# Fitting a helical minibinder to an antibiotic biosynthesis monooxygenase

A binder at this site on an antibiotic biosynthesis monooxygenase from the Terrabacteria group faced two chemical demands. Aromatic and other nonpolar side chains, spread over helices and strands, offered a surface to bury. Beside them stood arginines and a lysine, whose positive charges needed either water or a polar partner.

Target sequence, possibly one domain of the protein: MYTVMNRIEVTEGMAEGFEKGFSASMNATLPGVPGLLRSTLLRPAKPGQPYVSVMEFTDEDAFRAWMGSESFRAAHKGAAENPTTGASVVETFDTVTEIAG

Starting minibinder, 83 residues: GPPIETEAELQEALDELADLAAEGDVDGVIDRLDEAFEDAGTNIEFKLDILAKALYLAARAKKNRKRMLDRVFELAIKIFFNN

The two are predicted to dock like this:
């Protein structure tokens, strides 16, 4: 499993608009993406922490395929025009251990 | 290079990428791709158009396909950062 975490700084006071817009984009573009197992938007539990978008793919090839897809294009069209976000950091991971509960 | 601010300037950059790819000049494609991506500035739609063209060219490359694809995906990750 290949995990992608996008840590997103959201401007104070913009949380509700960010959550609505980001969730709408997820719902519009992600269902049916090949190899996408789960996508989750996480609200920080403490002030000063970033939001985190977590995407879980079957493998890195599935993630690369998504970045080359119309789903990716649609999700990011107009992203630079959204003033509700600050800096973001993308990190990628291979799963070492997974325990189902 | 100079800013890419119009559809005509974008098309010129796309045509240059195609010409370099047709010559088999992978180093040239990568250099021009990097330059065009930066020259598009904050215009995400232009950046997406540039990446789409580079993906198209990479899929048809007879050699160095992986190098071209790797660079395209490195740049795509930068769109997550709104760069």
């Amino acid at each position: 499993m290949y995990t992608v975490m996008n840590r997103i700084e959201v401007t104070e006071g913009m949380a509700e608009g960010f959550e609505k817009g980001f969730s709408a984009s997820m719902n519009a573009t992600l269902p049916g993406v090949p190899g996408l197992l789960r996508s989750t938007l996480l609200r920080p539990a403490k002030p000063g922490q970033p939001y985190v978008s977590v995407m879980e793919f079957t493998d890195e090839d599935a993630f690369r395929a998504w970045m080359g897809s119309e789903s990716f294009r649609a999700a990011h069209k107009g992203a630079a025009e959204n003033p509700t976000t600050g800096a973001s950091v993308v990190e990628t991971f291979d799963t070492v251990t997974e325990i189902a509960g | 290079g100079p800013p890419i601010e119009t559809e005509a300037e974008l098309q010129e950059a796309l045509d240059e990428l195609a010409d370099l790819a047709a010559e088999g000049d992978v180093d040239g494609v990568i250099d021009r791709l990097d330059e065009a991506f930066e020259d598009a500035g904050t215009n995400i739609e232009f950046k997406l158009d540039i990446l789409a063209k580079a993906l198209y060219l990479a899929a048809r490359a007879k050699k160095n396909r992986k190098r071209m694809l790797d660079r395209v995906f490195e740049l795509a990750i930068k769109i997550f950062f709104n760069n």

All structures and outcomes described here were computed rather than measured.

The starting binder engaged the target through its third and fourth helices. From helix 3, Leu48 lay against target Phe72 and Arg73, and Asp49 formed a salt bridge with that arginine. From helix 4, Asp70 paired with target Arg64, while Phe73, Ile77, Phe80 and Phe81 covered a largely nonpolar surface that included target Met67, Phe72 and Val90.

Each variant was made by swapping binder residues in the current lead, the best design up to that point, and was compared with it.

## Ile44Trp, Asp49Tyr, Asp70Trp and Phe73Asp

Together, Ile44Trp, Asp49Tyr, Asp70Trp and Phe73Asp were predicted to be deleterious. The variant had no reliable pose, leaving only the old contacts to reason from. It removed the aspartates paired with target Arg73 and Arg64, put a charge where a ring had covered target Met67, and added bulk near target His76. Any of these could have contributed.

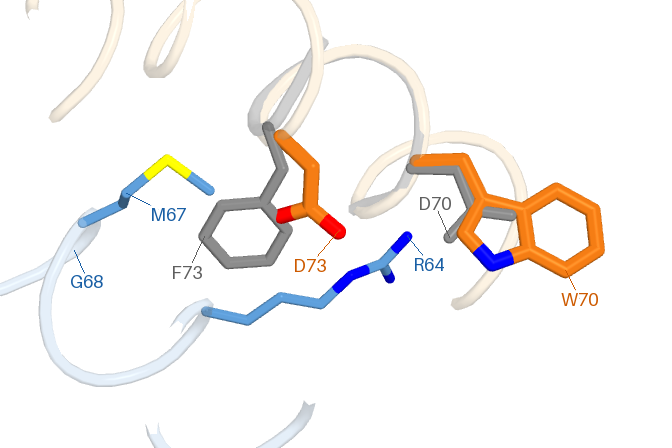
Phe73Asp and Asp70Trp near target Arg64, Met67 and Gly68, with the variant laid onto the earlier pose; in the close-ups, old side chains are gray, new ones orange and target residues blue. These views use one predicted model apiece and draw its polar contacts as dashes; a bond that most other predictions lack is treated as absent in the text.

## Asp49Glu and Phe73Tyr

The variant with Asp49Glu and Phe73Tyr ranked lower and could not be placed with confidence. Glutamate kept the charge that had paired with target Arg73 but carried it farther out, while tyrosine added a hydroxyl to the ring lying on target Arg64 and Met67. Either may have disturbed a close fit.

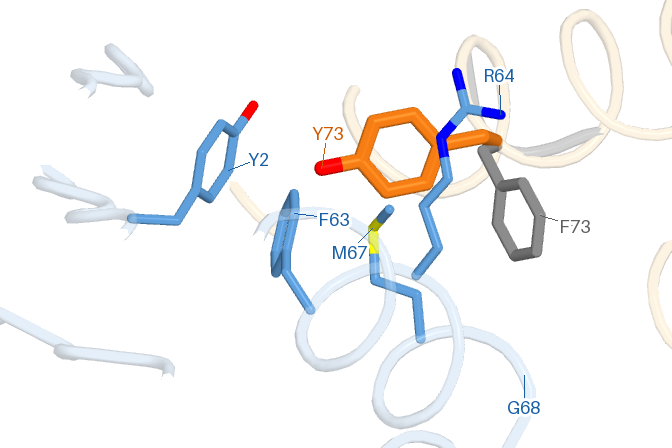
Phe73Tyr, laid onto the earlier pose, among target Tyr2, Phe63, Arg64, Met67 and Gly68.

## Glu23Asp and Asn83Gln

With Glu23Asp and Asn83Gln, the modelled interface improved. Position 23, in helix 1, had no persistent target contact in either form. At the binder's C-terminus, the longer glutamine grazed target His76, Ala79 and Thr85, where asparagine had held no contact. Meanwhile, binder Leu55, Phe80 and Phe81 lost their packing against target Gly68, Phe63 and Val90, respectively. These contacts did not readily explain the gain, but both swaps were carried forward.

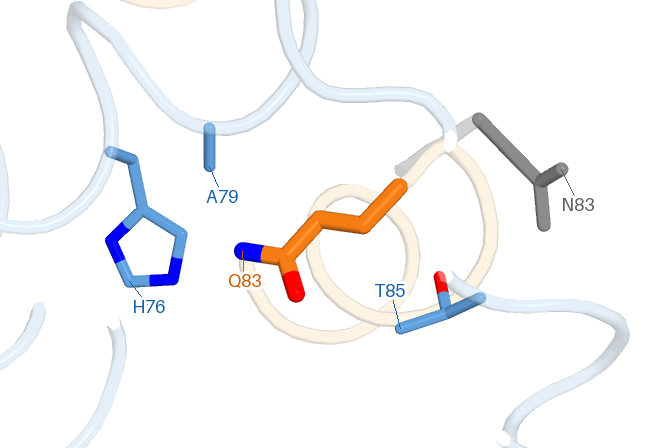
Asn83Gln beside target His76, Ala79 and Thr85, with the old binder laid onto the new pose.

## Pro2Leu and Ala52Asp

Pairing Pro2Leu with Ala52Asp was computed to be strongly unfavorable. Binder Pro2 had made no lasting target contact, and Ala52 in helix 3 had only brushed target Arg73. An acid near an arginine was chemically plausible, but no dependable pose emerged, and the contacts could not account for the drop.

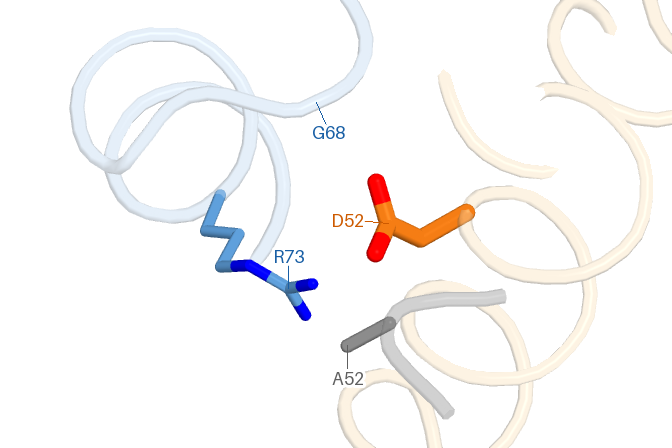
Ala52Asp with target Gly68 and Arg73.

## Leu48Ile and Ala52Ser

The combination of Leu48Ile and Ala52Ser ranked much worse, with an uncertain pose. Isoleucine branches closer to the backbone than leucine, which may have spoiled the fit against target Phe72 and Arg73. Serine also added a hydroxyl near that arginine, and the two effects could not be separated.

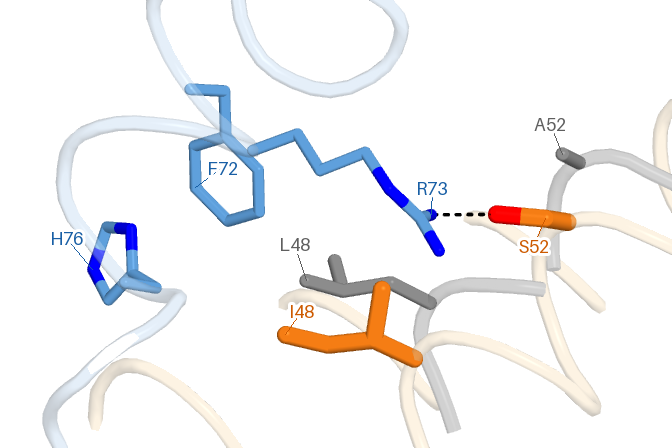
Leu48Ile and Ala52Ser facing target Phe72, Arg73 and His76.

## Leu69Phe and Gln83Glu

Leu69Phe with Gln83Glu was predicted to be highly deleterious. Both original residues had been peripheral, Leu69 skimming target Arg64 and Gln83 skimming target His76, Ala79 and Thr85. The swaps added bulk to helix 4 and charge to the tail, but without a trustworthy pose the cause remained unclear.

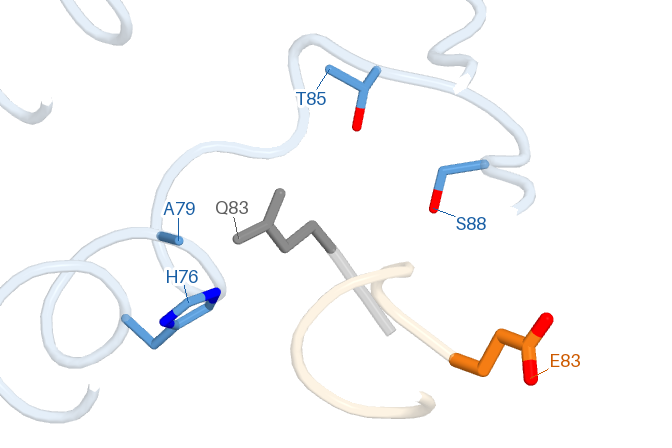
Gln83Glu, laid onto the earlier pose, near target His76, Ala79, Thr85 and Ser88.

## Leu69Ile and Asp70Glu

After Leu69Ile and Asp70Glu, the design ranked far lower and had no well-defined placement. Both neighbors had faced target Arg64, the leucine loosely and the aspartate through a salt bridge. Such bridges depend on geometry as well as charge, so the longer acid may have fitted poorly, although the reshaped side chain at 69 could also have mattered.

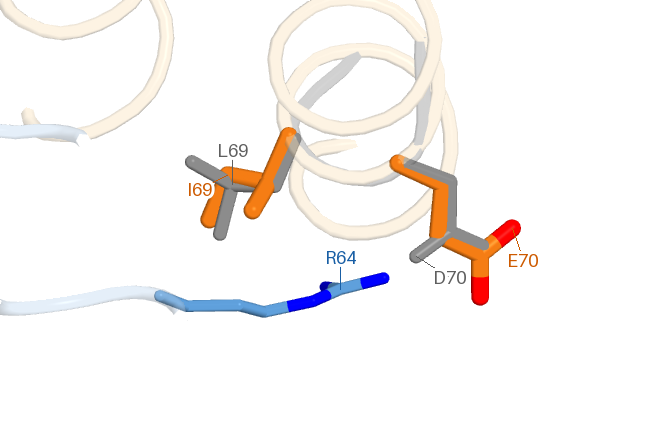
Asp70Glu and Leu69Ile beside target Arg64, with the variant laid onto the earlier pose.

## Phe37Leu and Leu51Phe

Phe37Leu and Leu51Phe together were predicted to be strongly beneficial. Position 37, in helix 2, had no regular target contact before or after. In helix 3, however, Phe51 packed against target Met67 and Phe72, which leucine had not consistently reached. A broad ring suits both methionine and another aromatic, making this the likelier source of the gain, though it was not tested alone.

The pose also shifted. Binder Glu45 gained a salt bridge to target Lys77, and binder Phe81 gained packing with target Phe72 and a backbone hydrogen bond to target Ser88. Binder Ala76 and Ile79 eased away from target Met67 and His76, respectively. This variant became the current lead.

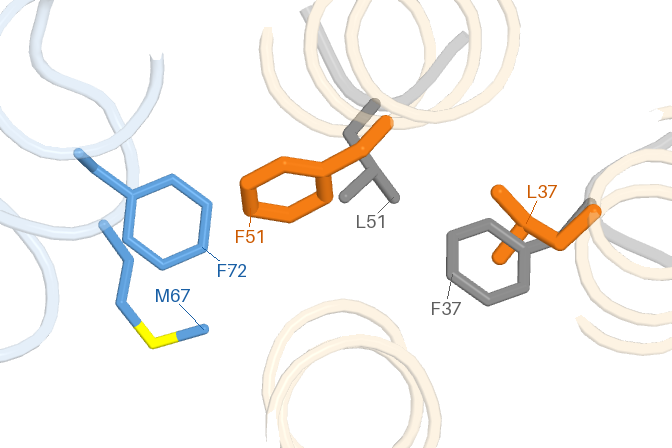
Leu51Phe and Phe37Leu, shown with target Met67 and Phe72.

## Glu45Arg, Leu48Tyr, Asp70Asn and Ile77Val

A variant carrying Glu45Arg, Leu48Tyr, Asp70Asn and Ile77Val ranked much lower, and its pose was unreliable. It reversed the charge facing target Lys77 and neutralized the partner of target Arg64. It also enlarged the side chain on target Phe72 and shortened the one on target Phe63, Met67 and Val90. Both charge pairing and packing may have suffered.

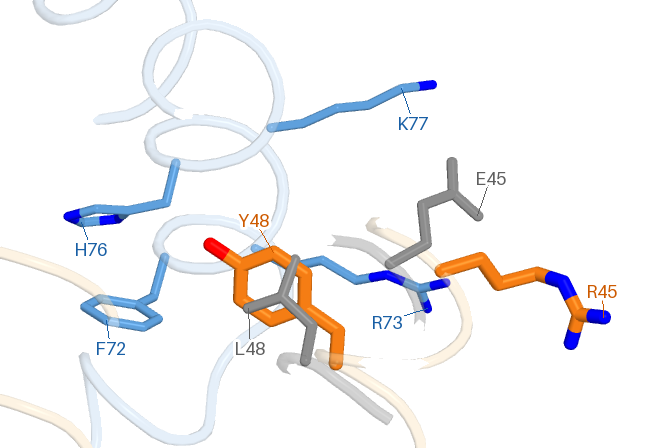
Leu48Tyr and Glu45Arg near target Phe72, Arg73, His76 and Lys77.

## Ile44Leu and Asp49Glu

The modelled interface deteriorated with Ile44Leu and Asp49Glu. Binder Ile44 had packed against target His76, whereas leucine only grazed His76, Lys77 and Ala80 of the target. Glu49 kept no stable contact, so the aspartate's bridge to target Arg73 was gone. Preserving chemical class had apparently not been enough to preserve fit.

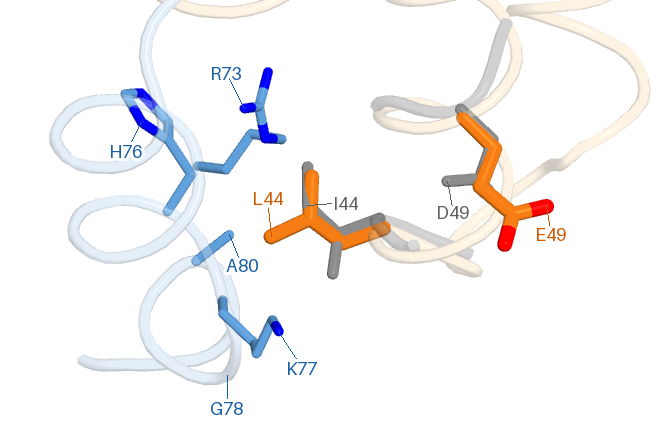
Ile44Leu and Asp49Glu alongside target Arg73, His76, Lys77, Gly78 and Ala80.

## Leu48Trp, Leu55Ser, Phe73Leu and Asn82Gln

The set Leu48Trp, Leu55Ser, Phe73Leu and Asn82Gln was computed to be very unfavorable. No credible pose was found. Tryptophan may have crowded the target surface from Phe72 to Lys77, while leucine offered less cover for target Arg64 and Met67. The other swaps replaced a residue lightly touching target Gly68 and an asparagine hydrogen-bonded to the backbone of target Val90.

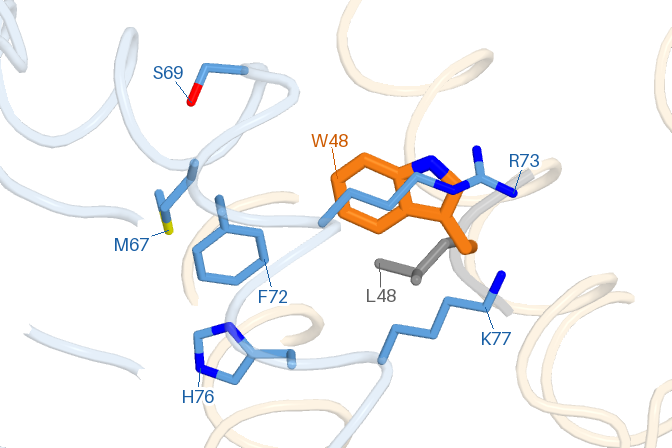
Leu48Trp among target Met67, Ser69, Phe72, Arg73, His76 and Lys77.

## Ile44Tyr and Leu48Glu

With Ile44Tyr and Leu48Glu, the binder ranked far worse. Tyr44 kept the packing on target His76 and extended it to target Ala80. Glu48, though, lay only against target Arg73, without a salt bridge, where leucine had also covered target Phe72, His76 and Lys77. Binder Glu45 lost its packing on that lysine too. The loss of leucine's broad nonpolar contact seemed the likelier cause.

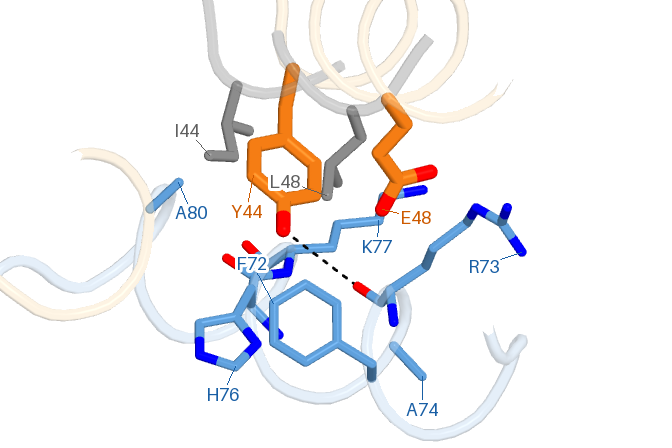
Leu48Glu and Ile44Tyr with target Phe72, Arg73, Ala74, His76, Lys77 and Ala80.

## Ile77Phe and Gln83Arg

Ile77Phe plus Gln83Arg was predicted to be markedly deleterious. The new ring in helix 4 still met target Phe63 and Val90 and reached target Thr92, but it gave up target Met67. Arg83 brushed only target Ser88, where glutamine had by then been skimming target Gly86 through Ser88. Isoleucine's shape may have suited its niche better, although the added charge was not ruled out.

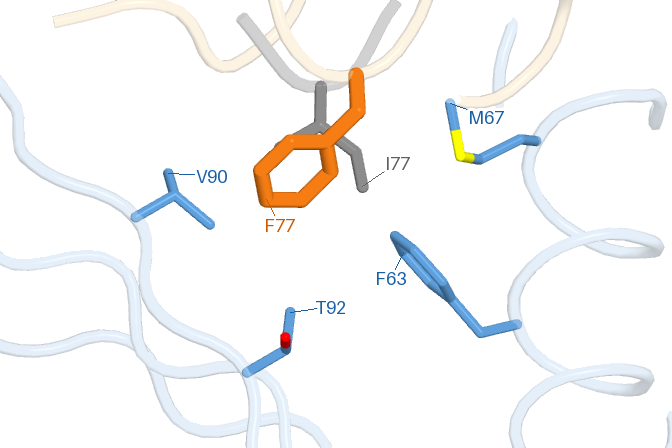
Ile77Phe among target Phe63, Met67, Val90 and Thr92.

## Ala52Asp, Leu55Ile, Ala76Gly and Ile79Val

The variant combining Ala52Asp, Leu55Ile, Ala76Gly and Ile79Val ranked higher. Asp52 turned a glancing contact with target Arg73 into a salt bridge. Ile55 lightly touched target Met67 as well as Gly68, Gly76 stayed marginally in touch with that methionine, and position 79 remained without a firm contact.

The new bridge was the most plausible contributor, though it was not isolated. Ala52Asp had earlier fared badly alongside Pro2Leu and before the pose shifted, so its value may have depended on context. All four swaps entered the current lead.

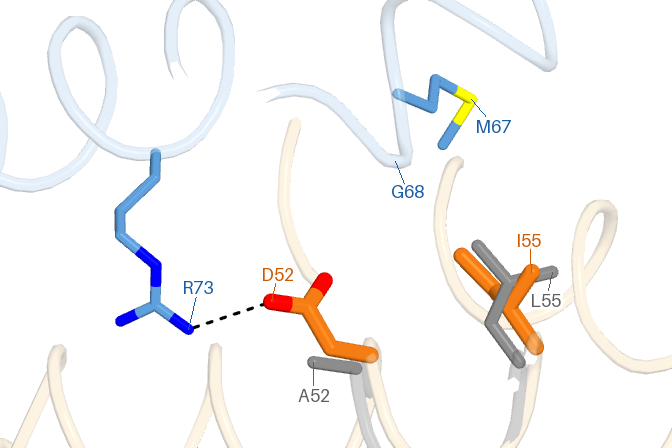
Ala52Asp and Leu55Ile near target Met67, Gly68 and Arg73.

## Leu48Lys and Ile77Val

Under Leu48Lys and Ile77Val, the modelled interface deteriorated sharply. Lys48 still lay on target Phe72 and Arg73 and added a hydrogen bond to the backbone of target Ser69, but it brought a positive charge close to the arginine. Val77 kept isoleucine's partners with a smaller side chain.

Elsewhere, binder Phe51 lost target Phe72, binder Glu45 moved its packing from target Lys77 to Arg73, and binder Asp52 came near the like charge of target Glu70. Repulsion and looser packing probably outweighed the new hydrogen bond.

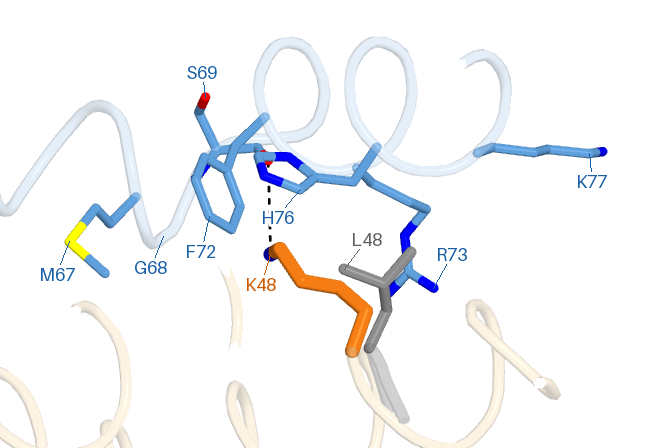
Leu48Lys surrounded by target Met67, Gly68, Ser69, Phe72, Arg73, His76 and Lys77.

## Gly28Ala, Phe46Tyr, Arg65Lys and Asn82Ser

Gly28Ala, Phe46Tyr, Arg65Lys and Asn82Ser were together predicted to be neutral. The first three positions had no sustained target contact in either form. Ser82 made a backbone hydrogen bond to target Ser88, where asparagine had grazed target Ser88 and Val89. With no clear gain, the current lead was retained.

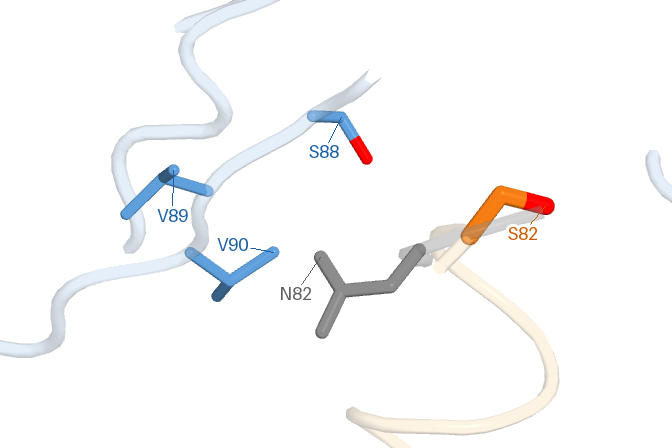
Asn82Ser beside target Ser88, Val89 and Val90.

## The final design

The best design overall carried Glu23Asp, Phe37Leu, Leu51Phe, Ala52Asp, Leu55Ile, Ala76Gly, Ile79Val and Asn83Gln. It ranked far better than the start, and its interface was predicted with confidence.

Final sequence: GPPIETEAELQEALDELADLAADGDVDGVIDRLDEALEDAGTNIEFKLDIFDKAIYLAARAKKNRKRMLDRVFELGIKVFFNQ

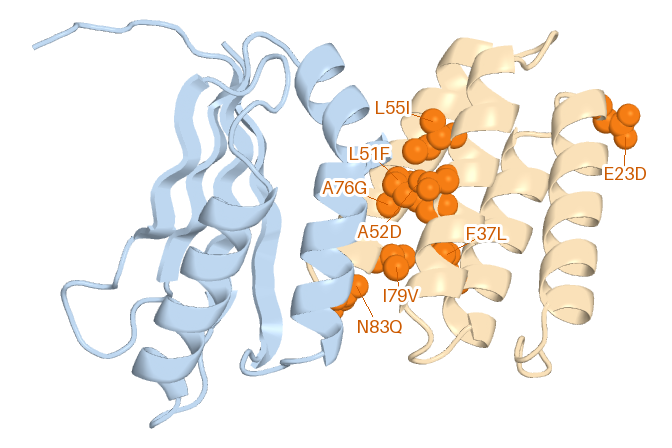
The whole final complex, with the target pale blue, the binder pale orange and side chains that differ from the start as orange spheres.

## What this target wants from a binder

The predictions favored a closely fitted nonpolar center. Binder Phe51 and Phe73 covered target Met67, with Phe51 also reaching target Phe72, and binder Ile77 fitted among target Phe63, Met67 and Val90. Binder Phe80 lay on target Phe72 and His76, while Phe81 contacted target Asn6, Phe63, Trp66, Phe72 and Val90. These last two rings also made backbone hydrogen bonds, to target His76 and Ser88 respectively, but were never varied. Medium-sized aliphatic side chains completed the surface, with binder Leu48 on target Phe72 and Arg73, and binder Ile44 on target His76, Lys77 and Ala80.

Around that center, the predictions favored acids of the right reach. Binder Asp49 and Asp52 paired with target Arg73, Glu45 with target Arg73 and Lys77, and Asp70 with target Arg64.

They argued against removing these acids, lengthening those at binder positions 49 and 70, placing charge or large rings at 48, or reshaping 44, 73 and 77, even conservatively. Because every variant combined swaps, these preferences remained inferences from computed models.